Target, a transcriptional regulatory protein: MDTSLKPAHIDLPASPRPDQRPDPNHADCRGVASVLSRVGDKWSVFVIMMLGDGPKRFNELKRMINGISQRMLTLTLRGLERDGLVTRTIFPTIPPRVDYELTDLGRGLSRPVEALGKWAMEHLAQIEAARTRFDKRGEN

Starting design, a 66-residue minibinder: MDKELQKIYEKLKGMSDESLEKLQEIVMDLIDEADNSSDEAKEEMLMDIYFMIDVILEYNKAARQQ

Modelled complex:
Amino acid sequence: MDTSLKPAHIDLPASPRPDQRPDPNHADCRGVASVLSRVGDKWSVFVIMMLGDGPKRFNELKRMINGISQRMLTLTLRGLERDGLVTRTIFPTIPPRVDYELTDLGRGLSRPVEALGKWAMEHLAQIEAARTRFDKRGEN
Amino acid sequence: MDKELQKIYEKLKGMSDESLEKLQEIVMDLIDEADNSSDEAKEEMLMDIYFMIDVILEYNKAARQQ
């Protein structure tokens, strides 16, 4: 047994073999992708941001998020609840009051979401200018 | 106190979960119609009914889990 070859012993061998790539059907990859798809949904992002400072009623969220329909807000909140990012509290009065709130998991996600939102707001004009330049080239 | 909403709630409590879920989709379609016609009072009443159904479904699920 000869270990004096420094291989490289960096194995080093060590280079990763092509067949050691992540299996695209691996459940972790699909699970992460589904969570990342949530962050790519603008209505979910807006709801998470609006809940950042505390619980809100359904109608408060509807008023705070311009352009969202009642149907879309309902579907968005159900998806966030299913993912464990939002919880709701139903006060069984007549008519009922329903409050929505971030869970601890949802608060953990809200930080990177807010950072993305701030970046977008800060650079919107620059992005729009770039879009205009691109679109004028395509017109020609 | 709105006695008509109480009567509606009692009728909803007598429905099966499957029927309530189907009715809730119809109520959402009516909410979309009321929103499109800017009928705020109708929209508000329909949303009250929508959430009454949620209350009943949530209560029924909790009772099954006990």
């Amino acid at each position: 047994m000869d270990t004096s070859l420094k291989p490289a012993h960096i194995d080093l061998p060590a280079s990763p073999r092509p067949d050691q790539r992540p299996d695209p059907n691996h459940a972790d990859c699909r699970g992460v992708a589904s969570v990342l798809s949530r962050v790519g949904d603008k209505w979910s992002v807006f709801v998470i941001m609006m809940l950042g400072d505390g619980p809100k009623r359904f109608n408060e969220l509807k008023r705070m998020i311009n352009g969202i329909s009642q149907r879309m807000l309902t579907l968005t909140l159900r998806g966030l609840e299913r993912d464990g990012l939002v919880t709701r509290t139903i006060f069984p009065t007549i008519p009922p009051r329903v409050d929505y709130e971030l869970t601890d998991l949802g608060r953990g996600l809200s930080r990177p979401v807010e950072a993305l939102g701030k970046w977008a707001m800060e650079h919107l004009a620059q992005i729009e200018a770039a879009r205009t330049r691109f679109d004028k080239r395509g017109e020609n | 106190m709105d006695k008509e909403l109480q009567k509606i709630y009692e009728k909803l409590k007598g429905m099966s979960d499957e029927s309530l879920e189907k009715l809730q989709e119809i109520v959402m379609d009516l909410i979309d119609e009321a929103d499109n016609s800017s009928d705020e009072a109708k929209e508000e009443m329909l949303m009250d009914i929508y959430f009454m159904i949620d209350v009943i479904l949530e209560y029924n699920k909790a009772a099954r889990q006990q």

The site on the target has a polar, positively charged stretch of helix carrying Gln70, Arg71, Thr74 and Arg78. It also has a largely hydrophobic surface made of Phe58, the strand residues Ile90 and Val98, and a loop containing Ile94, Pro95 and Pro96, with Arg88 adding another positive charge. The binder starts with helix 1 against that loop, helix 2 against target Gln70 and Arg71, and helix 3 reaching across both regions.

Nothing here is measured: the structures and all effects on binding are model predictions. Each candidate is built on the best design so far, the baseline, and compared with it. Substitutions always refer to the binder.

The first candidate is Met1His + Tyr9Arg + Gln24Tyr. Met1 has no stable contact, Tyr9 in helix 1 rests on target Ile94, and Gln24 in helix 2 only grazes target Arg78. It scores below the baseline. Arg9 still lies against Ile94, binder Leu5 joins it there, and Tyr24 hydrogen-bonds to Arg78. An aromatic ring may suit the hydrophobic loop better than a charged side chain, but the substitutions cannot be judged separately.

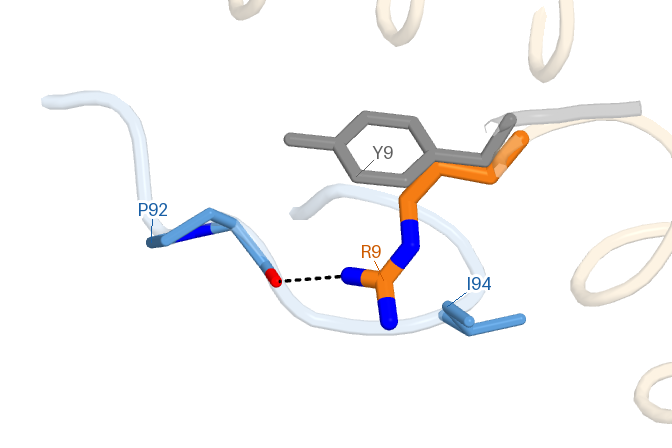
Tyr9Arg beside target Pro92 and Ile94, with the old side chain in gray, the new one in orange and target residues in blue. In every panel, a dashed line is a polar contact in that particular model; the discussion ignores those that don't recur across predictions.

Tyr50Gln + Asp54Trp + Glu58Tyr changes helix 3, where Tyr50 sits against target Thr74 and hydrogen-bonds to Arg78, and both acids form salt bridges with target Arg88. Predicted affinity falls sharply. The model cannot place this candidate reliably, so there are no new contacts to interpret. Losing the ring at 50 along with the charge pairing is a plausible cause, as is the bulk of tryptophan.

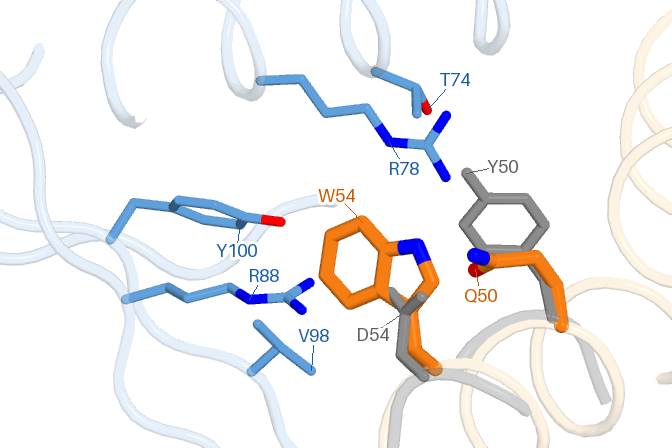
Asp54Trp and Tyr50Gln overlaid on the baseline pose, with target Thr74, Arg78, Arg88, Val98 and Tyr100.

In Met28Asp + Asp48Trp + Tyr50Trp, the original residues contact target Gln70 and Arg71 (Met28), Pro95 (Asp48), and Thr74 and Arg78 (Tyr50). The candidate ranks far lower, with no trustworthy binding geometry. Aspartate probably cannot replace methionine's packing, and the tryptophans may not fit, though any of these could dominate.

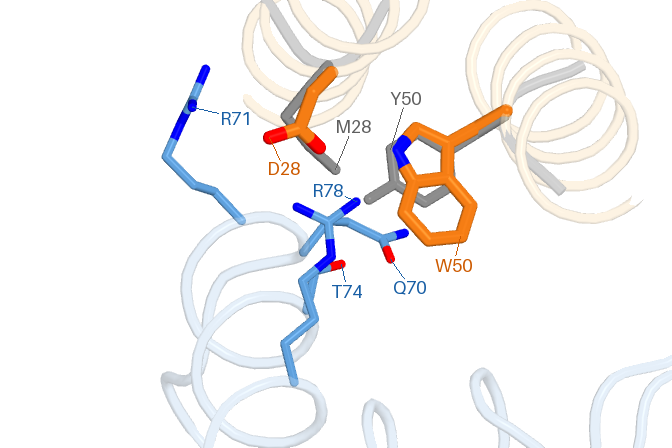
Met28Asp and Tyr50Trp overlaid on the baseline pose, with target Gln70, Arg71, Thr74 and Arg78.

Asp35Tyr replaces a helix 2 residue that has no consistent partner on the target. Computed binding goes down. The tyrosine reaches target Ser69, but binder Ile31 loses its packing against target Gln70, which suggests that the ring makes room for itself at a neighbor's expense.

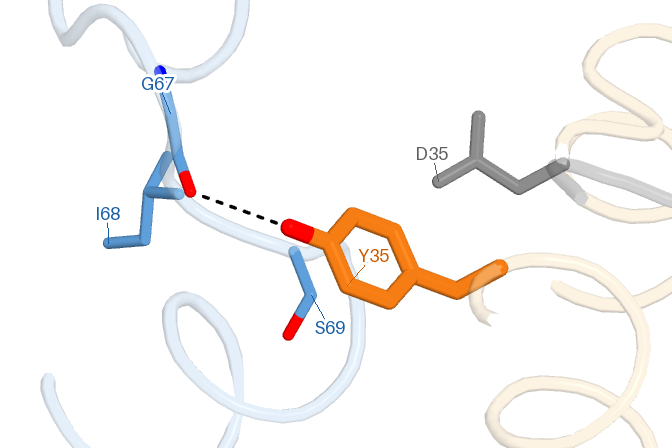
Asp35Tyr with target Gly67, Ile68 and Ser69.

Glu58Met exchanges one of the acids paired with target Arg88 for a nonpolar side chain. The candidate scores level with the baseline and is not kept. Met58 settles against target Ile90, so hydrophobic contact seems to compensate for the lost salt bridge.

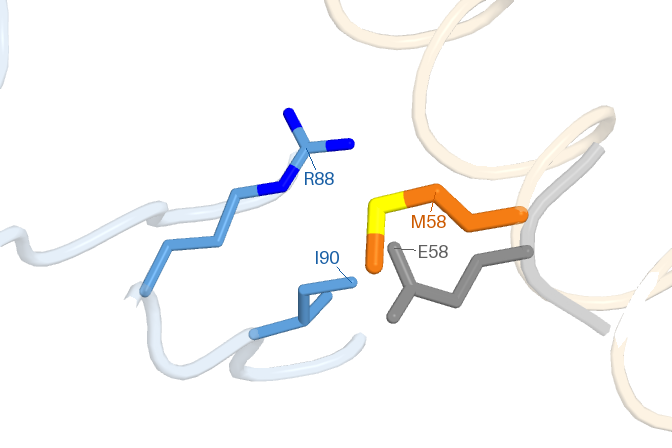
Glu58Met with target Arg88 and Ile90.

Gln6Arg alters a helix 1 residue lying against target Ile94. Predicted affinity holds about steady, and the baseline stays. Arginine makes the same contact, probably through the nonpolar stem it shares with glutamine.

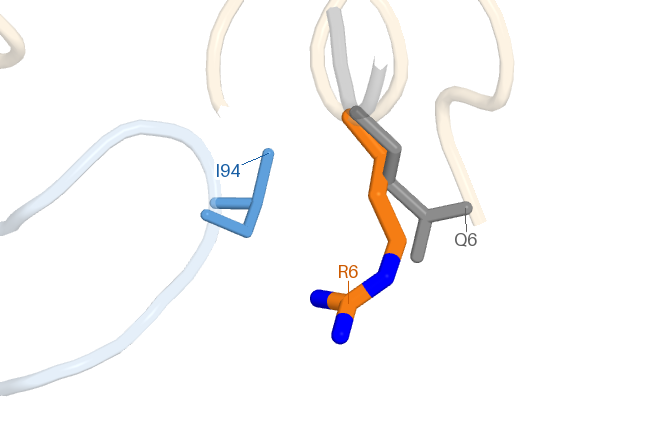
Gln6Arg next to target Ile94.

Glu25Arg + Asp54Leu + Glu58Arg replaces acids that form salt bridges, Glu25 with target Arg71 and the others with target Arg88. Computed binding goes down steeply, and the model finds no dependable placement. Putting arginines opposite arginines likely turns attraction into repulsion. Since Glu58 alone could be traded for methionine, the loss of its salt bridge is unlikely to be the whole explanation.

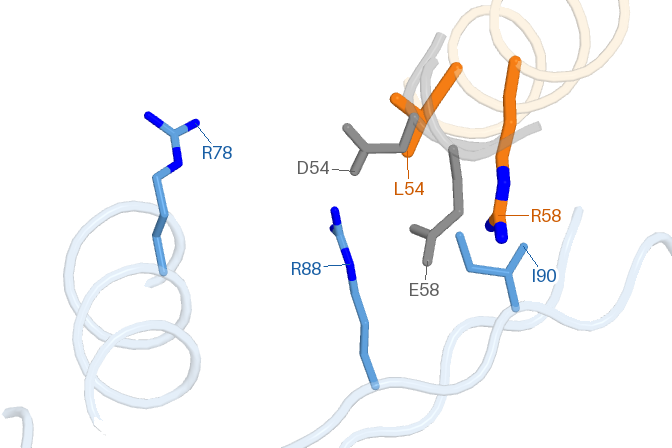
Asp54Leu and Glu58Arg with target Arg78, Arg88 and Ile90.

Gln6Asn shortens the glutamine that touches target Ile94. It ranks about the same and is not adopted. Asparagine also reaches Ile94, so this contact appears fairly indifferent to length and charge.

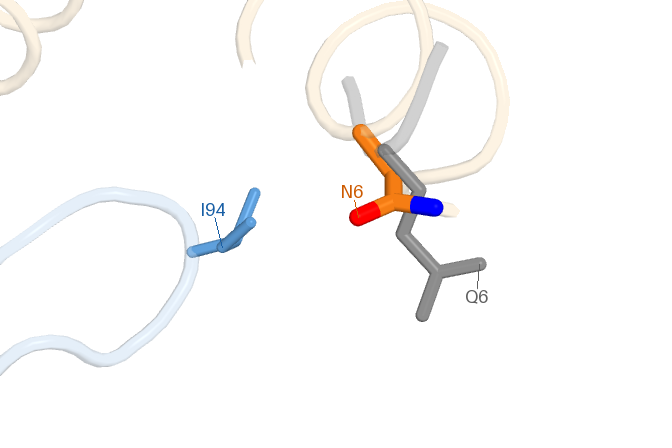
Gln6Asn next to target Ile94.

Glu43Ser changes a helix 3 residue that hydrogen-bonds to target Gln70. Predicted affinity rises, and this becomes the baseline. Serine bonds to Gln70 too, so the contacts do not explain the gain. A shorter side chain may simply cost less to hold in place.

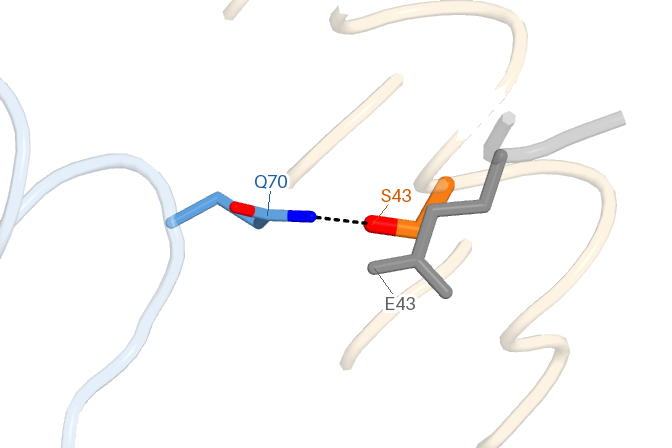
Glu43Ser with target Gln70.

Met47Gln puts an amide where helix 3 presses a methionine against target Phe58 and Gln70. The candidate ranks lower. Gln47 gives up that packing and hydrogen-bonds to target Asn59. Nearby, binder Glu25 and Asp35 gain salt bridges to target Arg71 and Lys62, respectively, while binder Asp32 trades its Arg71 salt bridge for a bond to the Gln70 backbone. Binder Met28 leaves target Thr74, and Ser43 loses its bond to Gln70. In this setting, the new polar contacts apparently do not repay what is lost.

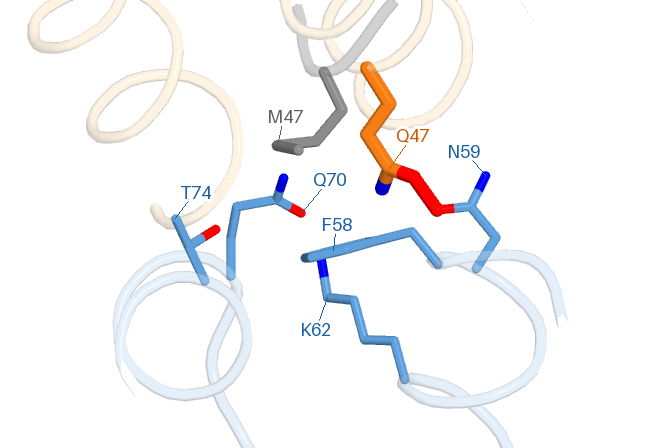
Met47Gln among target Phe58, Asn59, Lys62, Gln70 and Thr74.

Asp29Glu + Asp35Tyr + Met47Gln involves Asp29, which pairs with target Arg71, Asp35, which now skims target Gln70, and Met47, which lies on target Phe58 and Gln70. It scores far below the baseline. Glu29 has no lasting contact, Tyr35 only brushes target Lys62 and Arg63, and Gln47 touches Phe58 while bonding to target Asn59 and Gln70. Binder Met28, Asp32 and Ser43 lose the same contacts as in the previous candidate. Asp35Tyr and Met47Gln were each unfavorable alone, so their costs may be accumulating.

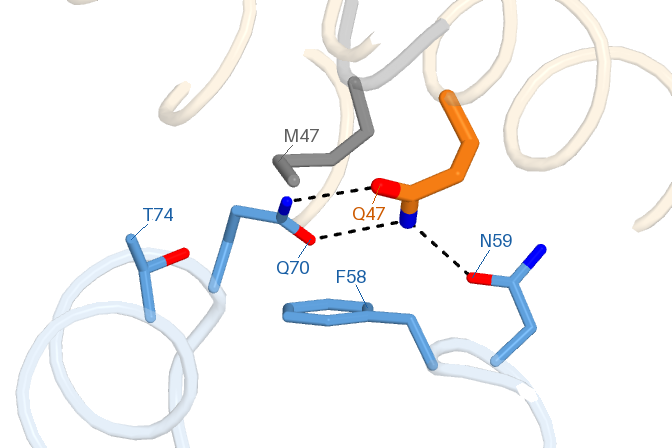
Met47Gln with target Phe58, Asn59, Gln70 and Thr74.

Next is Met28Leu + Met52Leu + Glu58Met. In the baseline, Met28 lies against target Arg71 and Thr74, Met52 covers target Pro96, and Glu58 pairs with target Arg88. Computed binding goes up, and all three substitutions are carried forward. Leu28 extends its packing to target Leu75, Leu52 stays on Pro96, and Met58 meets target Ile90. Binder Leu5 and Val55 pick up target Ile94 and Pro92, respectively, and binder Glu25 pairs with target Arg78, although Asp32 loses its salt bridge to Arg71. Glu58Met alone was neutral, so a better fit of the leucines is a reasonable guess, but neither is tested by itself.

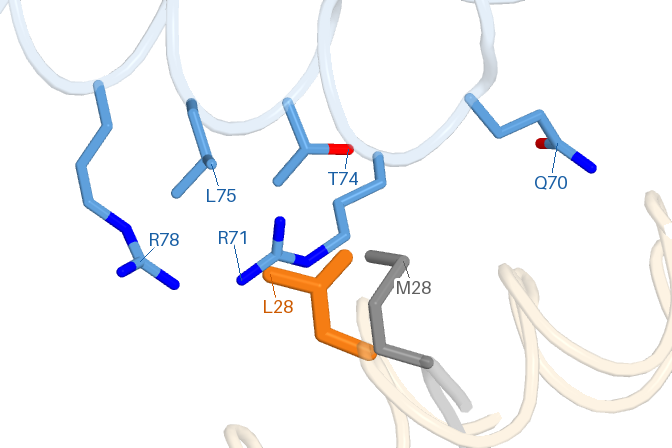
Met28Leu with target Gln70, Arg71, Thr74, Leu75 and Arg78.

Asp32Gly removes a helix 2 side chain that now leans on target Arg71 without a salt bridge. The candidate ranks higher and becomes the baseline. Gly32 hardly contacts Arg71, but the backbone of binder Leu28 now hydrogen-bonds to that arginine, binder Ile31 packs against it, and binder Asp35 reaches target Ser69. Glycine usually destabilizes a helix, yet here the space it frees may let its neighbors sit closer to the target.

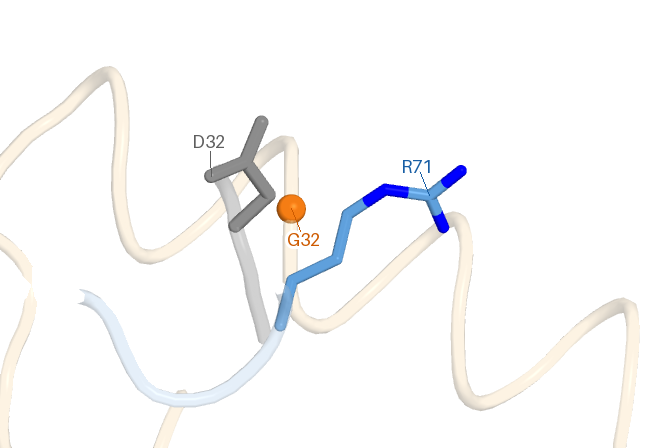
Asp32Gly beside target Arg71.

Asp29Glu + Ser43Asp + Met47Gln changes the acid paired with target Arg71, a serine now only just touching target Gln70, and the methionine against target Phe58, Gln70 and Thr74. Predicted affinity is essentially unchanged, so the baseline stands. Glu29 loses the salt bridge and binder Leu28 its backbone bond, but Asp43 packs against Gln70 and makes a backbone hydrogen bond with it. Gln47 stays on Phe58 and bonds to Gln70 and Thr74. These gains may offset the losses, and the cost of glutamine at 47 seems to depend on its surroundings.

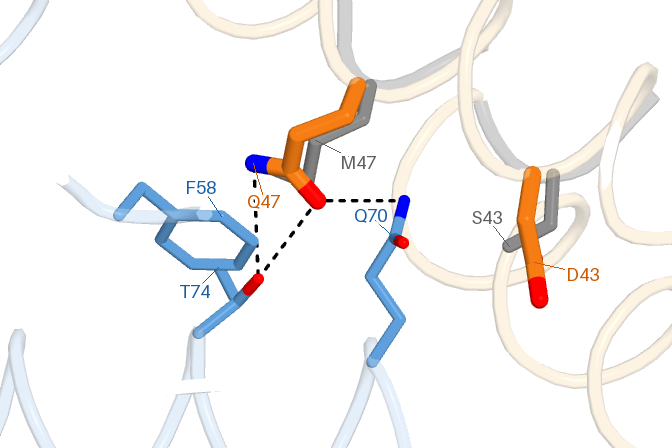
Met47Gln and Ser43Asp with target Phe58, Gln70 and Thr74.

Glu44Gln neutralizes a helix 3 residue in marginal contact with target Gln70. It scores on a par with the baseline and is set aside. Gln44 gains a hydrogen bond to Gln70, while binder Leu5 slips off target Ile94. A surface hydrogen bond competes with water, which may be why it adds so little.

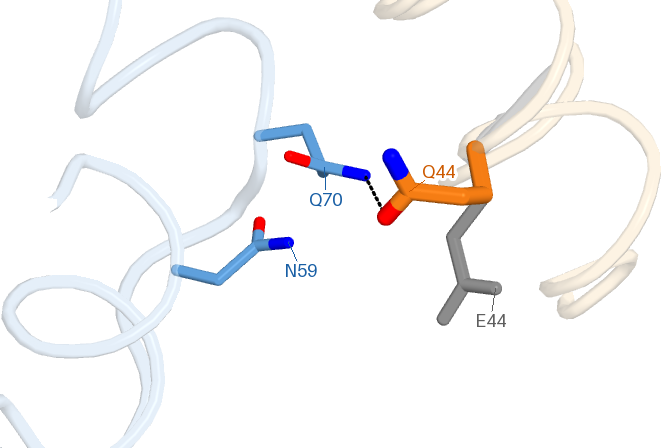
Glu44Gln with target Asn59 and Gln70.

Asp29Glu, now by itself, lengthens the acid that pairs with target Arg71. Computed binding hardly moves, and Asp29 stays. The glutamate makes only glancing contact with Arg71, while binder Ser43 gains a backbone hydrogen bond to target Gln70. Either the salt bridge is worth little or the new bond makes up for it.

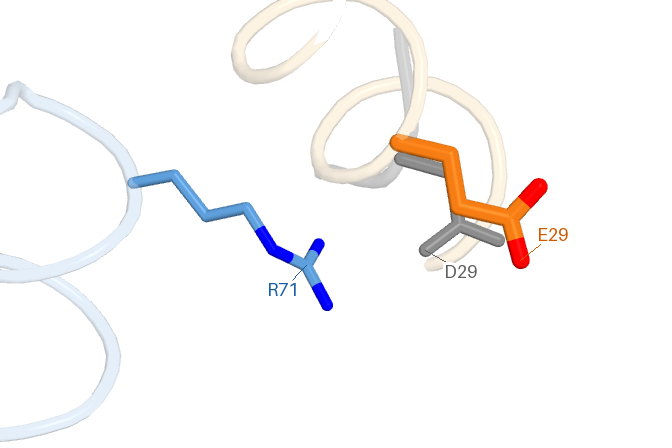
Asp29Glu beside target Arg71.

Phe51Asn replaces the helix 3 ring that sits among target Phe58, Pro96 and Val98. Predicted affinity falls. Asn51 still touches Pro96 and Val98 but no longer reaches Phe58. Binder Leu28 also loses its backbone bond to target Arg71, though binder Ser43 and Asp54 add contacts with target Gln70 and Arg88, respectively. A small amide probably fills this hydrophobic patch poorly.

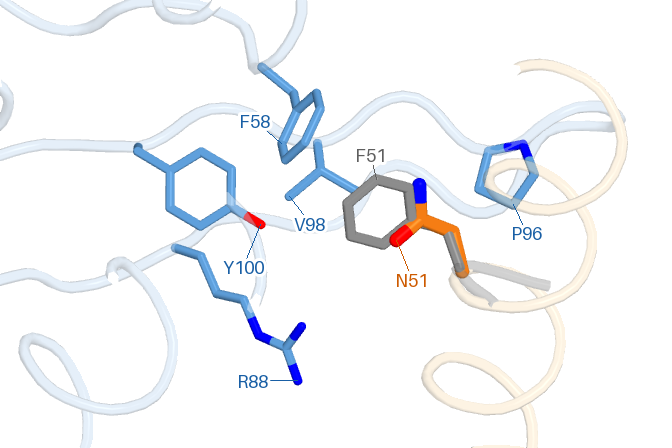
Phe51Asn among target Phe58, Arg88, Pro96, Val98 and Tyr100.

For Gly32Glu + Tyr50Ser + Val55Met, the starting contacts are Gly32 grazing target Arg71, Tyr50 engaging target Thr74 and Arg78, and Val55 resting on target Pro92 and Pro96. The candidate ranks much lower. Glu32 forms a salt bridge with Arg71, but Ser50 has no stable partner, and Met55 exchanges Pro96 for target Ile90. Binder Leu5, Leu28 and Asp35 also lose packing. Removing Tyr50 is a likely contributor, although refilling position 32 or enlarging 55 could matter too.

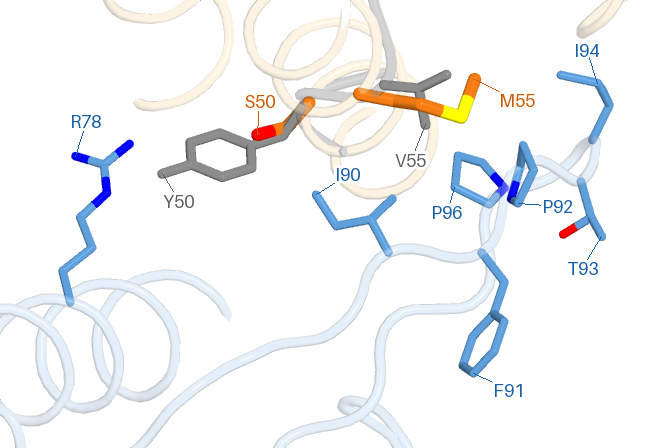
Val55Met and Tyr50Ser with target Arg78, Ile90, Pro92, Ile94 and Pro96.

Ser43His + Met47Asn + Phe51Val changes the serine at the fringe of target Gln70, the methionine on target Phe58, Gln70 and Thr74, and the ring on target Phe58, Pro96 and Val98. It scores far below the baseline. His43 packs and hydrogen-bonds with Gln70, but Asn47 scarcely reaches the target and Val51 misses Phe58. Despite some new packing elsewhere on helix 3, binder Val55 leaves target Pro92 and Pro96, and binder Tyr59 leaves Pro92. Shrinking both 47 and 51 probably uncovers the hydrophobic patch and shifts the helix.

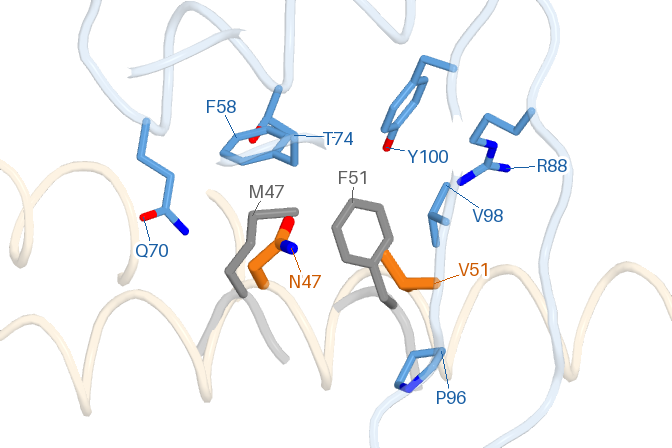
Phe51Val and Met47Asn with target Phe58, Gln70, Thr74, Pro96 and Val98.

The best design overall is Met28Leu + Asp32Gly + Glu43Ser + Met52Leu + Glu58Met. It ranks far higher than the starting design, and its interface is predicted with confidence.

Final sequence: MDKELQKIYEKLKGMSDESLEKLQEIVLDLIGEADNSSDEAKSEMLMDIYFLIDVILMYNKAARQQ

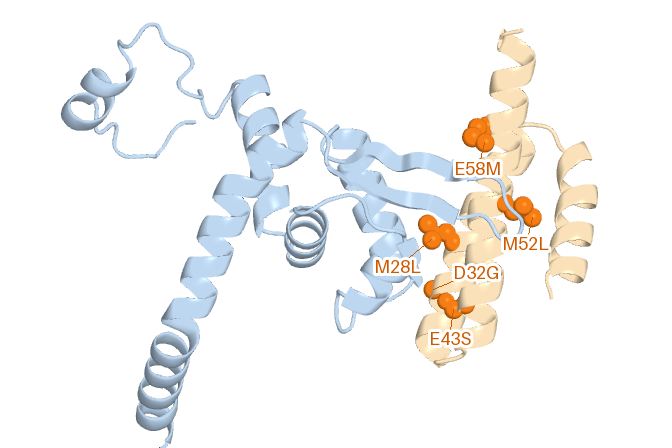
The whole final complex, with the target in pale blue, the binder in pale orange and side chains that differ from the start as orange spheres.

For this target, the predictions favor a helix 3 with substantial hydrophobic side chains. Binder Phe51 and Met47 cover target Phe58, and each has a single polar substitution that lowers predicted affinity, though Gln47 is tolerated in one combination. Binder Tyr50 offers a ring to target Thr74 and a hydrogen bond to Arg78. Every candidate replacing it ranks far lower, but always with other substitutions present. Binder Leu52, Val55, Met58 and Tyr59, together with Leu5 and Tyr9 of helix 1, present nonpolar surface to the target's proline-rich loop.

Against the target's polar helix, the favored arrangement has leucine at binder position 28, adopted as part of a group, and small residues at 32 and 43, each supported on its own. Binder Glu25, Asp29 and Asp54 complement target Arg78, Arg71 and Arg88, respectively. Positions 6, 29, 44 and 58 tolerate the single substitutions tried there.

The predictions argue against tyrosine at 35, smaller side chains at 47 and 51, and combinations that remove Tyr50 or strip several acids facing the target's arginines. An extra hydrogen bond or salt bridge is generally not favored when it comes at the expense of the hydrophobic packing.